Designing a helical minibinder against a Lar family protein

An exposed leucine on one of the target's helices sits where both helices of the starting binder come to rest. The target is a Lar family restriction alleviation protein from Eubacteriales, possibly just one domain of it, and the binder has 77 residues.

Target sequence: MSVKIPTICPYCGGKVIFTDSAVLYGGKSYGDIYLCTNCNASVGVHNGTRRPLGTLANSVLKLKRQEVHRVFDGWWKAQKLGHGEAYRWLAGQMKLPVHRTHIGQFDMVQCEQTIQAVYAAQTEKEAA

Starting binder: NSELRYYVEMFEELLKLREKLSRQMYDIMMAIVRNPDGEENRRRIRRLRMLRQMFREAYQMMVRNVEYFLEAIERRQ

Computed backbone of the complex, before any changes:
């Protein structure tokens, strides 16, 4: 499912605008973003569109989602799973329907659960 | 070793983030001290609470990052 366009920041209640990411990165642009004008939580968009890549994230959640992608993607690619197989597995671990299993929409708790599930799976297989 | 290096790189990013959060919290605390009855203090307090929570979460990530680093070392032994 596509993510709703954010208009109010879930972290601080501030106004969310659509703007160039250069405002966050010292004048260097990495494309367009939705940005909370009060606390700087933000999210990028699909290339050439106004569709958010995920839910609005503060700086900590952005780093956490990066960690999840590194751990999860590294693991399922090493297991030679397909993308769909990997996300069906994750949906099972998270007890979510597959269509709601998107790392770009995960909060801090869901991100940590993903990492723990991957590490548990790694430990079982490395015993072989 | 790319796995161990990755954990060190993530730890470095978390250090930078915590430093930035600490500076922001300090600046807000000083702004409140300077104008204790200021109209903006309600917003400053909300932001301070938000930054405190982000700081706590970043710290938890740092601790776990070290735990994962140590587990990765043990897997190589």
């Amino acid at each position: 499912m596509s993510v709703k366009i954010p208009t109010i920041c879930p972290y601080c209640g501030g106004k969310v605008i659509f703007t160039d990411s250069a405002v966050l990165y010292g004048g260097k642009s990495y494309g367009d973003i939705y940005l909370c004008t009060n606390c700087n939580a933000s999210v990028g968009v699909h290339n050439g569109t106004r569709r958010p890549l995920g839910t609005l994230a503060n700086s900590v959640l952005k780093l956490k989602r990066q960690e999840v992608h590194r751990v999860f993607d590294g693991w399922w690619k090493a297991q030679k799973l397909g993308h769909g197989e990997a996300y069906r597995w994750l949906a099972g671990q998270m007890k979510l329907p597959v269509h709601r299993t998107h790392i770009g929409q995960f909060d801090m708790v869901q991100c940590e659960q993903t990492i723990q599930a991957v590490y548990a799976a790694q430990t079982e297989k490395e015993a072989a | 070793n790319s796995e161990l290096r990755y954990y060190v790189e993530m730890f470095e990013e978390l250090l930078k983030l915590r430093e930035k959060l600490s500076r922001q919290m300090y600046d807000i605390m000083m702004a409140i001290v300077r104008n204790p009855d200021g109209e903006e203090n309600r917003r400053r307090i909300r932001r301070l609470r938000m930054l405190r929570q982000m700081f706590r979460e970043a710290y938890q990530m740092m601790v776990r990052n070290v735990e994962y680093f140590l587990e990765a070392i043990e897997r190589r032994q």

That leucine is L63. Along with the target's S59 and V60, it is met by the binder's first helix, which also touches target E67 and R70. The binder's second helix runs from target C39, past V60 and K64, to E112, Q116 and E126.

All structures and binding changes here come from a computer model, and nothing is measured. Each step mutates the template, meaning the best design so far, and is compared with it.

Step 1. According to the prediction, M54L makes the binder worse at holding the target. M54, on the second helix, lies against target N58 and V60, while leucine keeps only N58. Nearby, binder E57 trades target M108 for V60, and binder M61 picks up target E67. A shorter, branched side chain may fit this spot less well than flexible methionine. The template keeps M54.

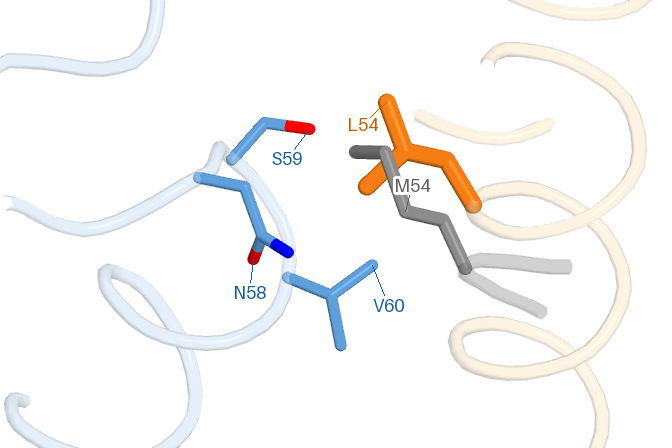
M54L beside target N58, S59 and V60, with the old side chain in gray, the new one in orange and target residues in blue. These views use one predicted model apiece and draw its polar contacts as dashes; a bond that most other predictions lack is treated as absent in the text.

Step 2. The modelled grip of the Y6F variant on the target tightens. Y6, on the first helix, rests on target R70. Without the hydroxyl, the ring touches E67 and V71 as well. It probably settles more easily against the valine and the aliphatic stems of the two charged residues when it has no polar tip to accommodate. Y6F goes into the template.

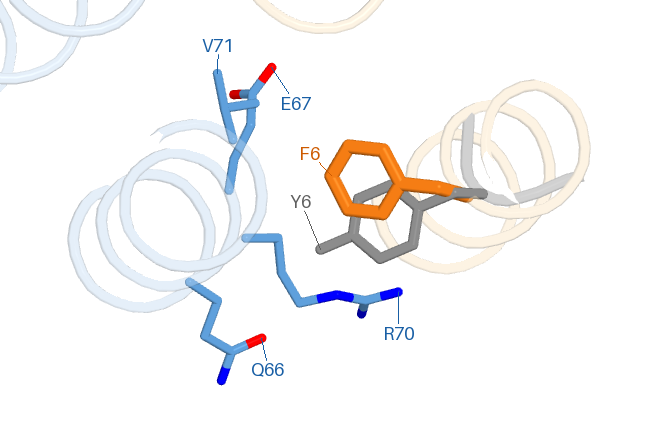
Y6F with target Q66, E67, R70 and V71.

Step 3. The R47Y variant is predicted to leave this binder much less able to bind the target. R47, on the second helix, only grazes target N38, yet with tyrosine there the model cannot place the binder reliably. So light a contact does not explain so large a loss, though a rigid ring may suit this loop less than a flexible, charged chain. R47 stays.

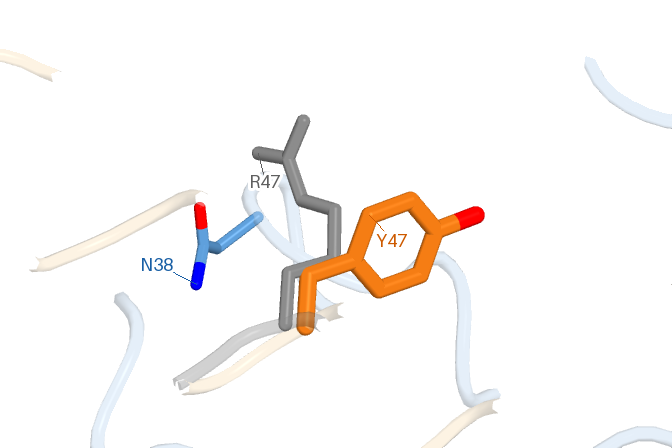
R47Y near target N38, overlaid on the template's pose.

Step 4. M54L, now on the template carrying F6, is again predicted to make the binder worse at holding the target. This time leucine keeps both of methionine's partners, N58 and V60, so losing V60 cannot be the general explanation. Binder E57 gains V60, and binder M61 swaps M108 for E67. The contacts give no clear cause, and the mutation is dropped.

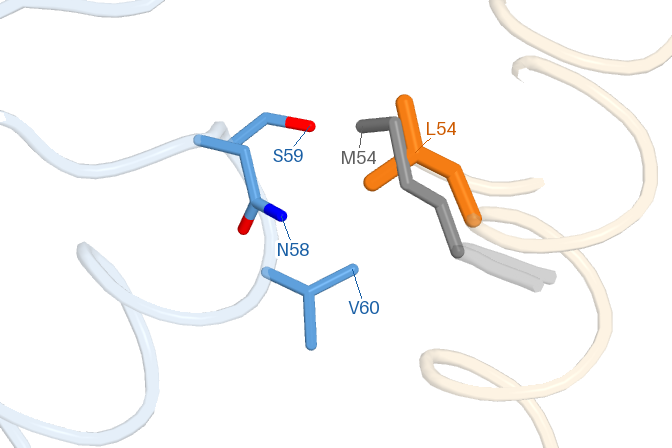
M54L with target N58, S59 and V60.

Step 5. With Y7W, L17W, R43K and M54K together, the computed grip loosens sharply. In the template, Y7 hydrogen bonds to target Y119, L17 covers S59 and V60, M54 touches N58 and V60, and R43 has no stable partner. The variant has no dependable bound structure. Removing a hydroxyl, adding bulk and adding charge could each hurt, but the effects cannot be separated. None is kept.

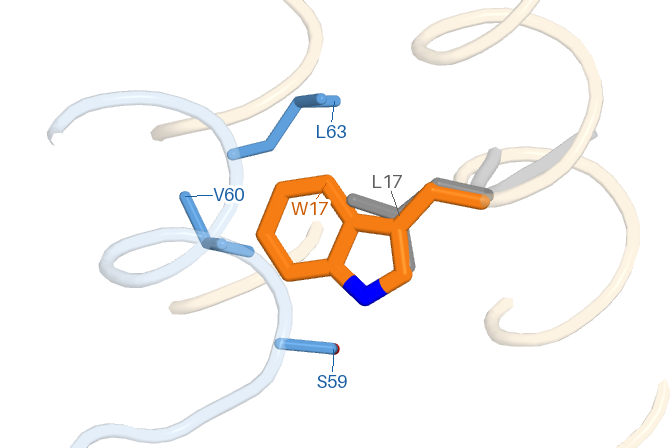
L17W near target S59, V60 and L63, overlaid on the template's pose.

Step 6. The L17Y variant is expected to be far less able to bind the target. Leucine on the first helix fits against target S59 and V60, whereas tyrosine leaves the binder's position uncertain. The likely reading is that this spot takes a compact aliphatic group and has little room for an aromatic ring. L17 stays.

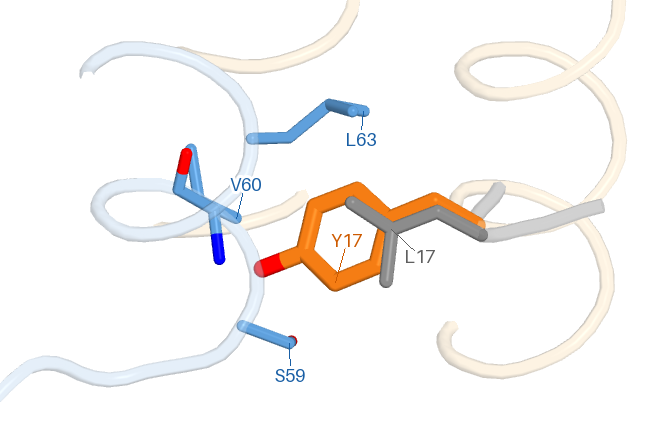
L17Y near target S59, V60 and L63, overlaid on the template's pose.

Step 7. According to the prediction, E9Q, L14E, L17Y and E57T together make the binder much worse at holding the target. E9 forms a salt bridge with target R70, L14 leans on L63, L17 covers S59 and V60, and E57 brushes V60 and M108. No convincing complex emerges after the changes. L17Y does comparable damage alone, so this says little about the other three. The template is unchanged.

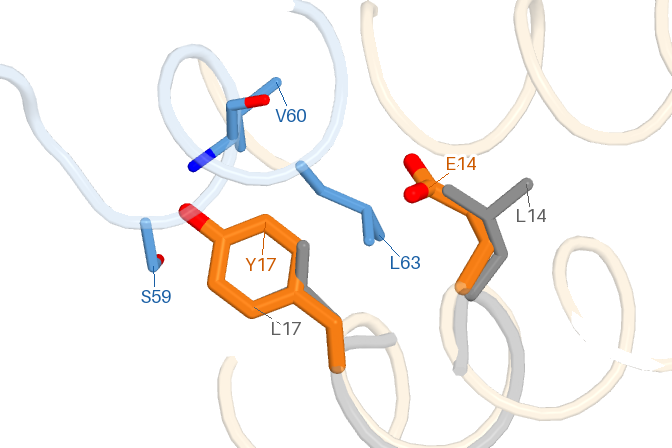
L17Y and L14E near target S59, V60 and L63, overlaid on the template's pose.

Step 8. The predicted grip of the M61N variant loosens drastically. M61 reaches from the second helix to target L63, K64 and M108, in the middle of the interface, and with asparagine the model finds no clear docking position. A short polar amide probably cannot cover that largely nonpolar surface, and it is also a poorer helix former. M61 stays.

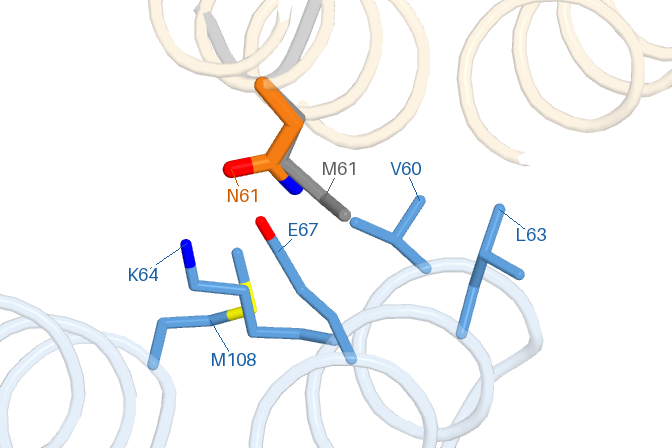
M61N among target V60, L63, K64, E67 and M108, overlaid on the template's pose.

Step 9. Y7D is predicted to leave this binder far less able to bind the target. Y7 hydrogen bonds to target Y119, while the aspartate variant cannot be placed with any certainty. Aspartate is probably too short to keep that bond, and it substitutes a charge for a broad ring. Y7 stays.

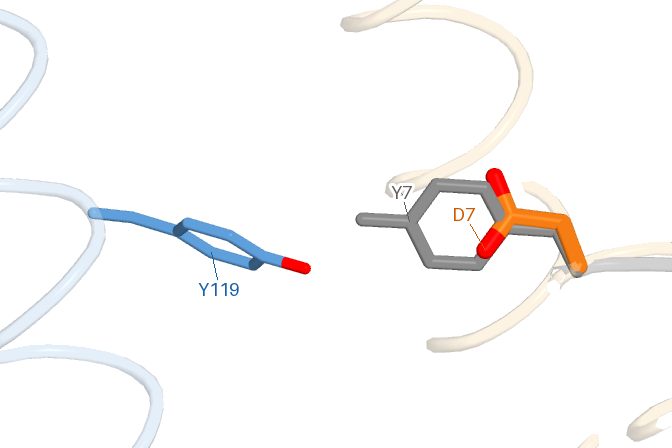
Y7D near target Y119, overlaid on the template's pose.

Step 10. In the model, L14R makes the binder much worse at holding the target. L14 makes a leucine-to-leucine contact with target L63, and arginine yields no trustworthy complex. A bulky, charged group is presumably hard to bury there, particularly with target K64 nearby. L14 stays.

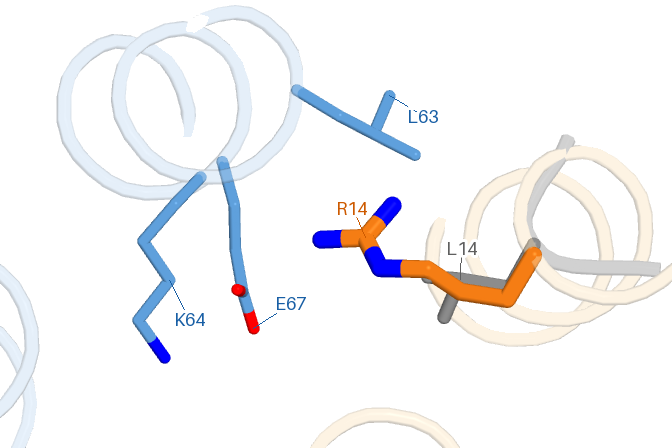
L14R near target L63, K64 and E67, overlaid on the template's pose.

Step 11. With F6Q, L14M, M54Y and E57Q, the modelled grip becomes far looser. The template has F6 on target E67, R70 and V71, L14 on L63, M54 on N58 and V60, and E57 lightly against V60 and M108. The variant has no well-defined binding mode. Losing the F6 ring is a plausible cause, but no mutation is isolated, and all four are discarded.

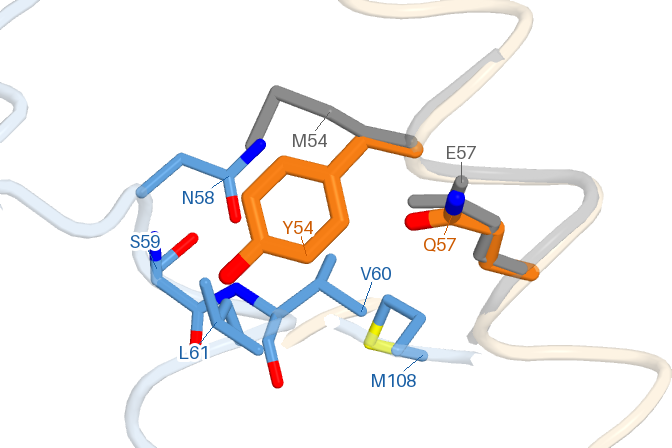
M54Y and E57Q near target N58, S59, V60, L61 and M108, overlaid on the template's pose.

Step 12. The Y68R variant is expected to be about as able to bind the target as the template. Y68, late in the second helix, hydrogen bonds to target E112 and Q116 and lies against I115 and Y119. Arginine keeps Y119 and forms salt bridges with E67 and E112, but it gives up Q116 and I115 and approaches the positive K64. The gains and losses seem to cancel, so the template keeps Y68.

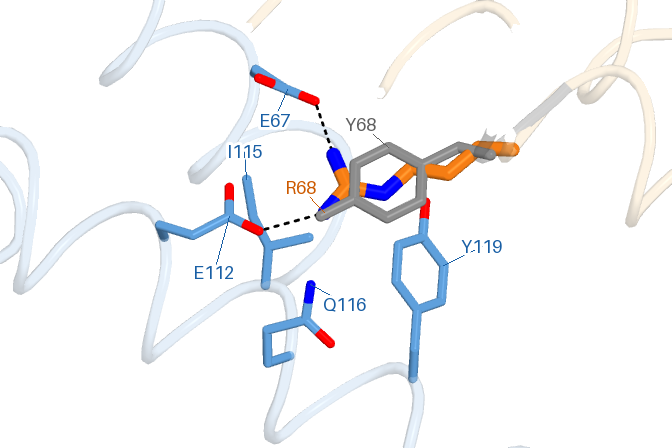
Y68R with target E67, E112, I115, Q116 and Y119.

Step 13. According to the prediction, M54E makes the binder better at holding the target. Glutamate retains methionine's contacts with N58 and V60 and adds hydrogen bonds to the backbone of S59 and V60. These two residues begin a target helix, where free backbone NH groups welcome a carboxylate, an interaction neither methionine nor leucine can offer. Binder M50 also gains target C12. Binder E57 and M61 shift just as in step 4, which points to the new hydrogen bonds as the difference. M54E joins the template.

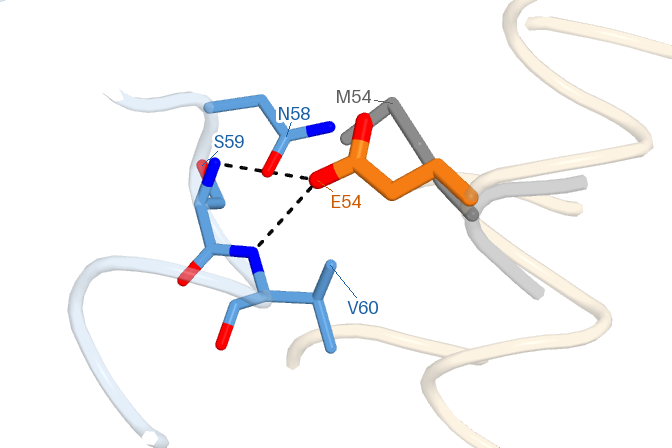
M54E with target N58, S59 and V60.

Step 14. The computed grip of the E3M variant tightens. E3, near the binder's N terminus, has no lasting contact, whereas methionine lies against target R70. Binder S2 now hydrogen bonds to R70 too, and binder Y68 gains packing against E112, though binder L17 loses a contact with L63. Covering the arginine's long stem seems more useful here than offering it an opposite charge that never pairs up. E3M is kept.

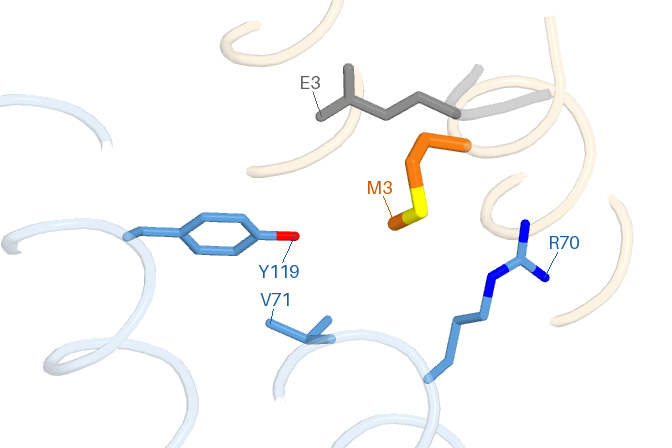
E3M with target R70, V71 and Y119.

Step 15. The variant combining M10L, M50A, A58W and A72D is predicted to be better able to bind the target. L10 keeps methionine's contacts with target L63 and E67. A50 holds on to Y11 but lets go of C12 and C39. Binder position 58 only skims V60 as either residue, and position 72 has no regular contact before or after. Elsewhere, binder K20 and R43 gain hydrogen bonds to S59 and N38 respectively, and binder E57 leaves V60. The smaller A50 might let the helix settle against the target's loops, but no single mutation can be credited. All four enter the template.

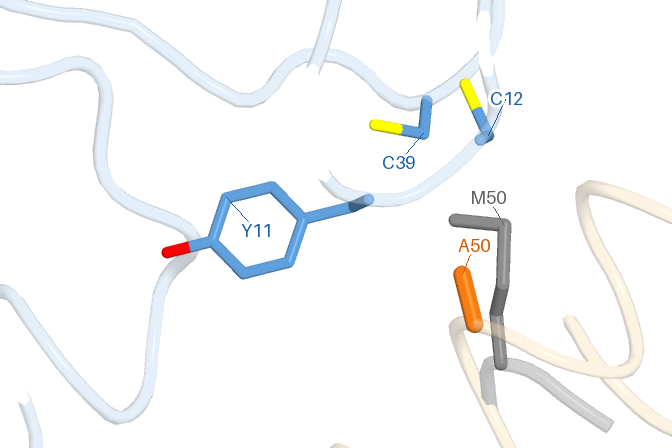
M50A with target Y11, C12 and C39.

Step 16. According to the prediction, L17I makes the binder no better or worse at holding the target. Isoleucine keeps S59 and V60 and adds L63, while binder K20 loses its hydrogen bond to S59. Set beside L17Y, this suggests that the position tolerates a change of branching at constant size. The template keeps L17.

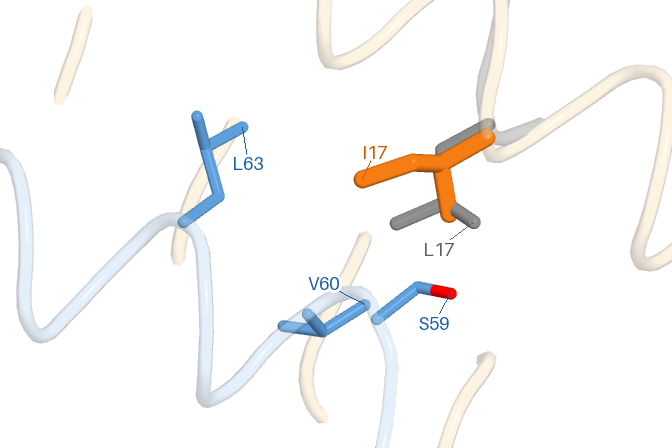
L17I with target S59, V60 and L63.

The best design overall is the one from step 15. It carries E3M, Y6F, M10L, M50A, M54E, A58W and A72D, has a confidently modelled interface, and is predicted to bind far better than the starting binder.

Final binder: NSMLRFYVELFEELLKLREKLSRQMYDIMMAIVRNPDGEENRRRIRRLRALRQEFREWYQMMVRNVEYFLEDIERRQ

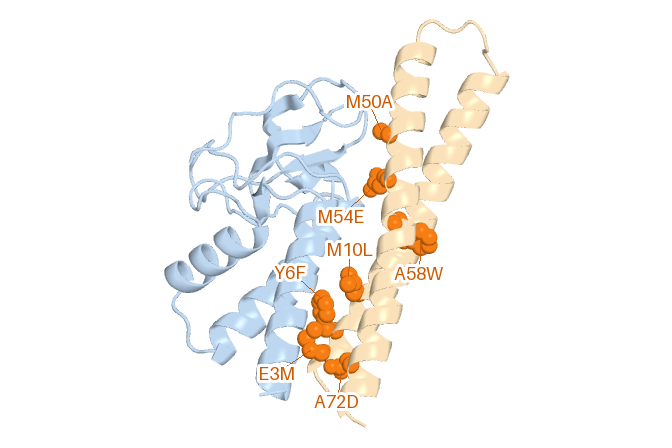
The final complex, with the target in pale blue, the binder in pale orange and side chains that differ from the start as orange spheres.

For this target, the predictions favor a nonpolar center over V60 and L63, supplied by binder L10, L14, L17 and M61, with isoleucine equally acceptable at 17. They favor phenylalanine at binder position 6 and methionine at 3 against target R70, tyrosine at 7 to reach Y119, and glutamate at 54 to meet the backbone of S59 and V60.

At one edge, they favor keeping binder R47, which in the final model hydrogen bonds to the backbone of target N38. At the other, binder R64 and R75 pair with target E112 and E126, though neither is tested by mutation, and position 68 takes tyrosine or arginine. The binder changes to avoid, on these predictions, are tyrosine at 17 or 47, arginine at 14, a short polar or acidic residue like N61 or D7, and leucine at 54.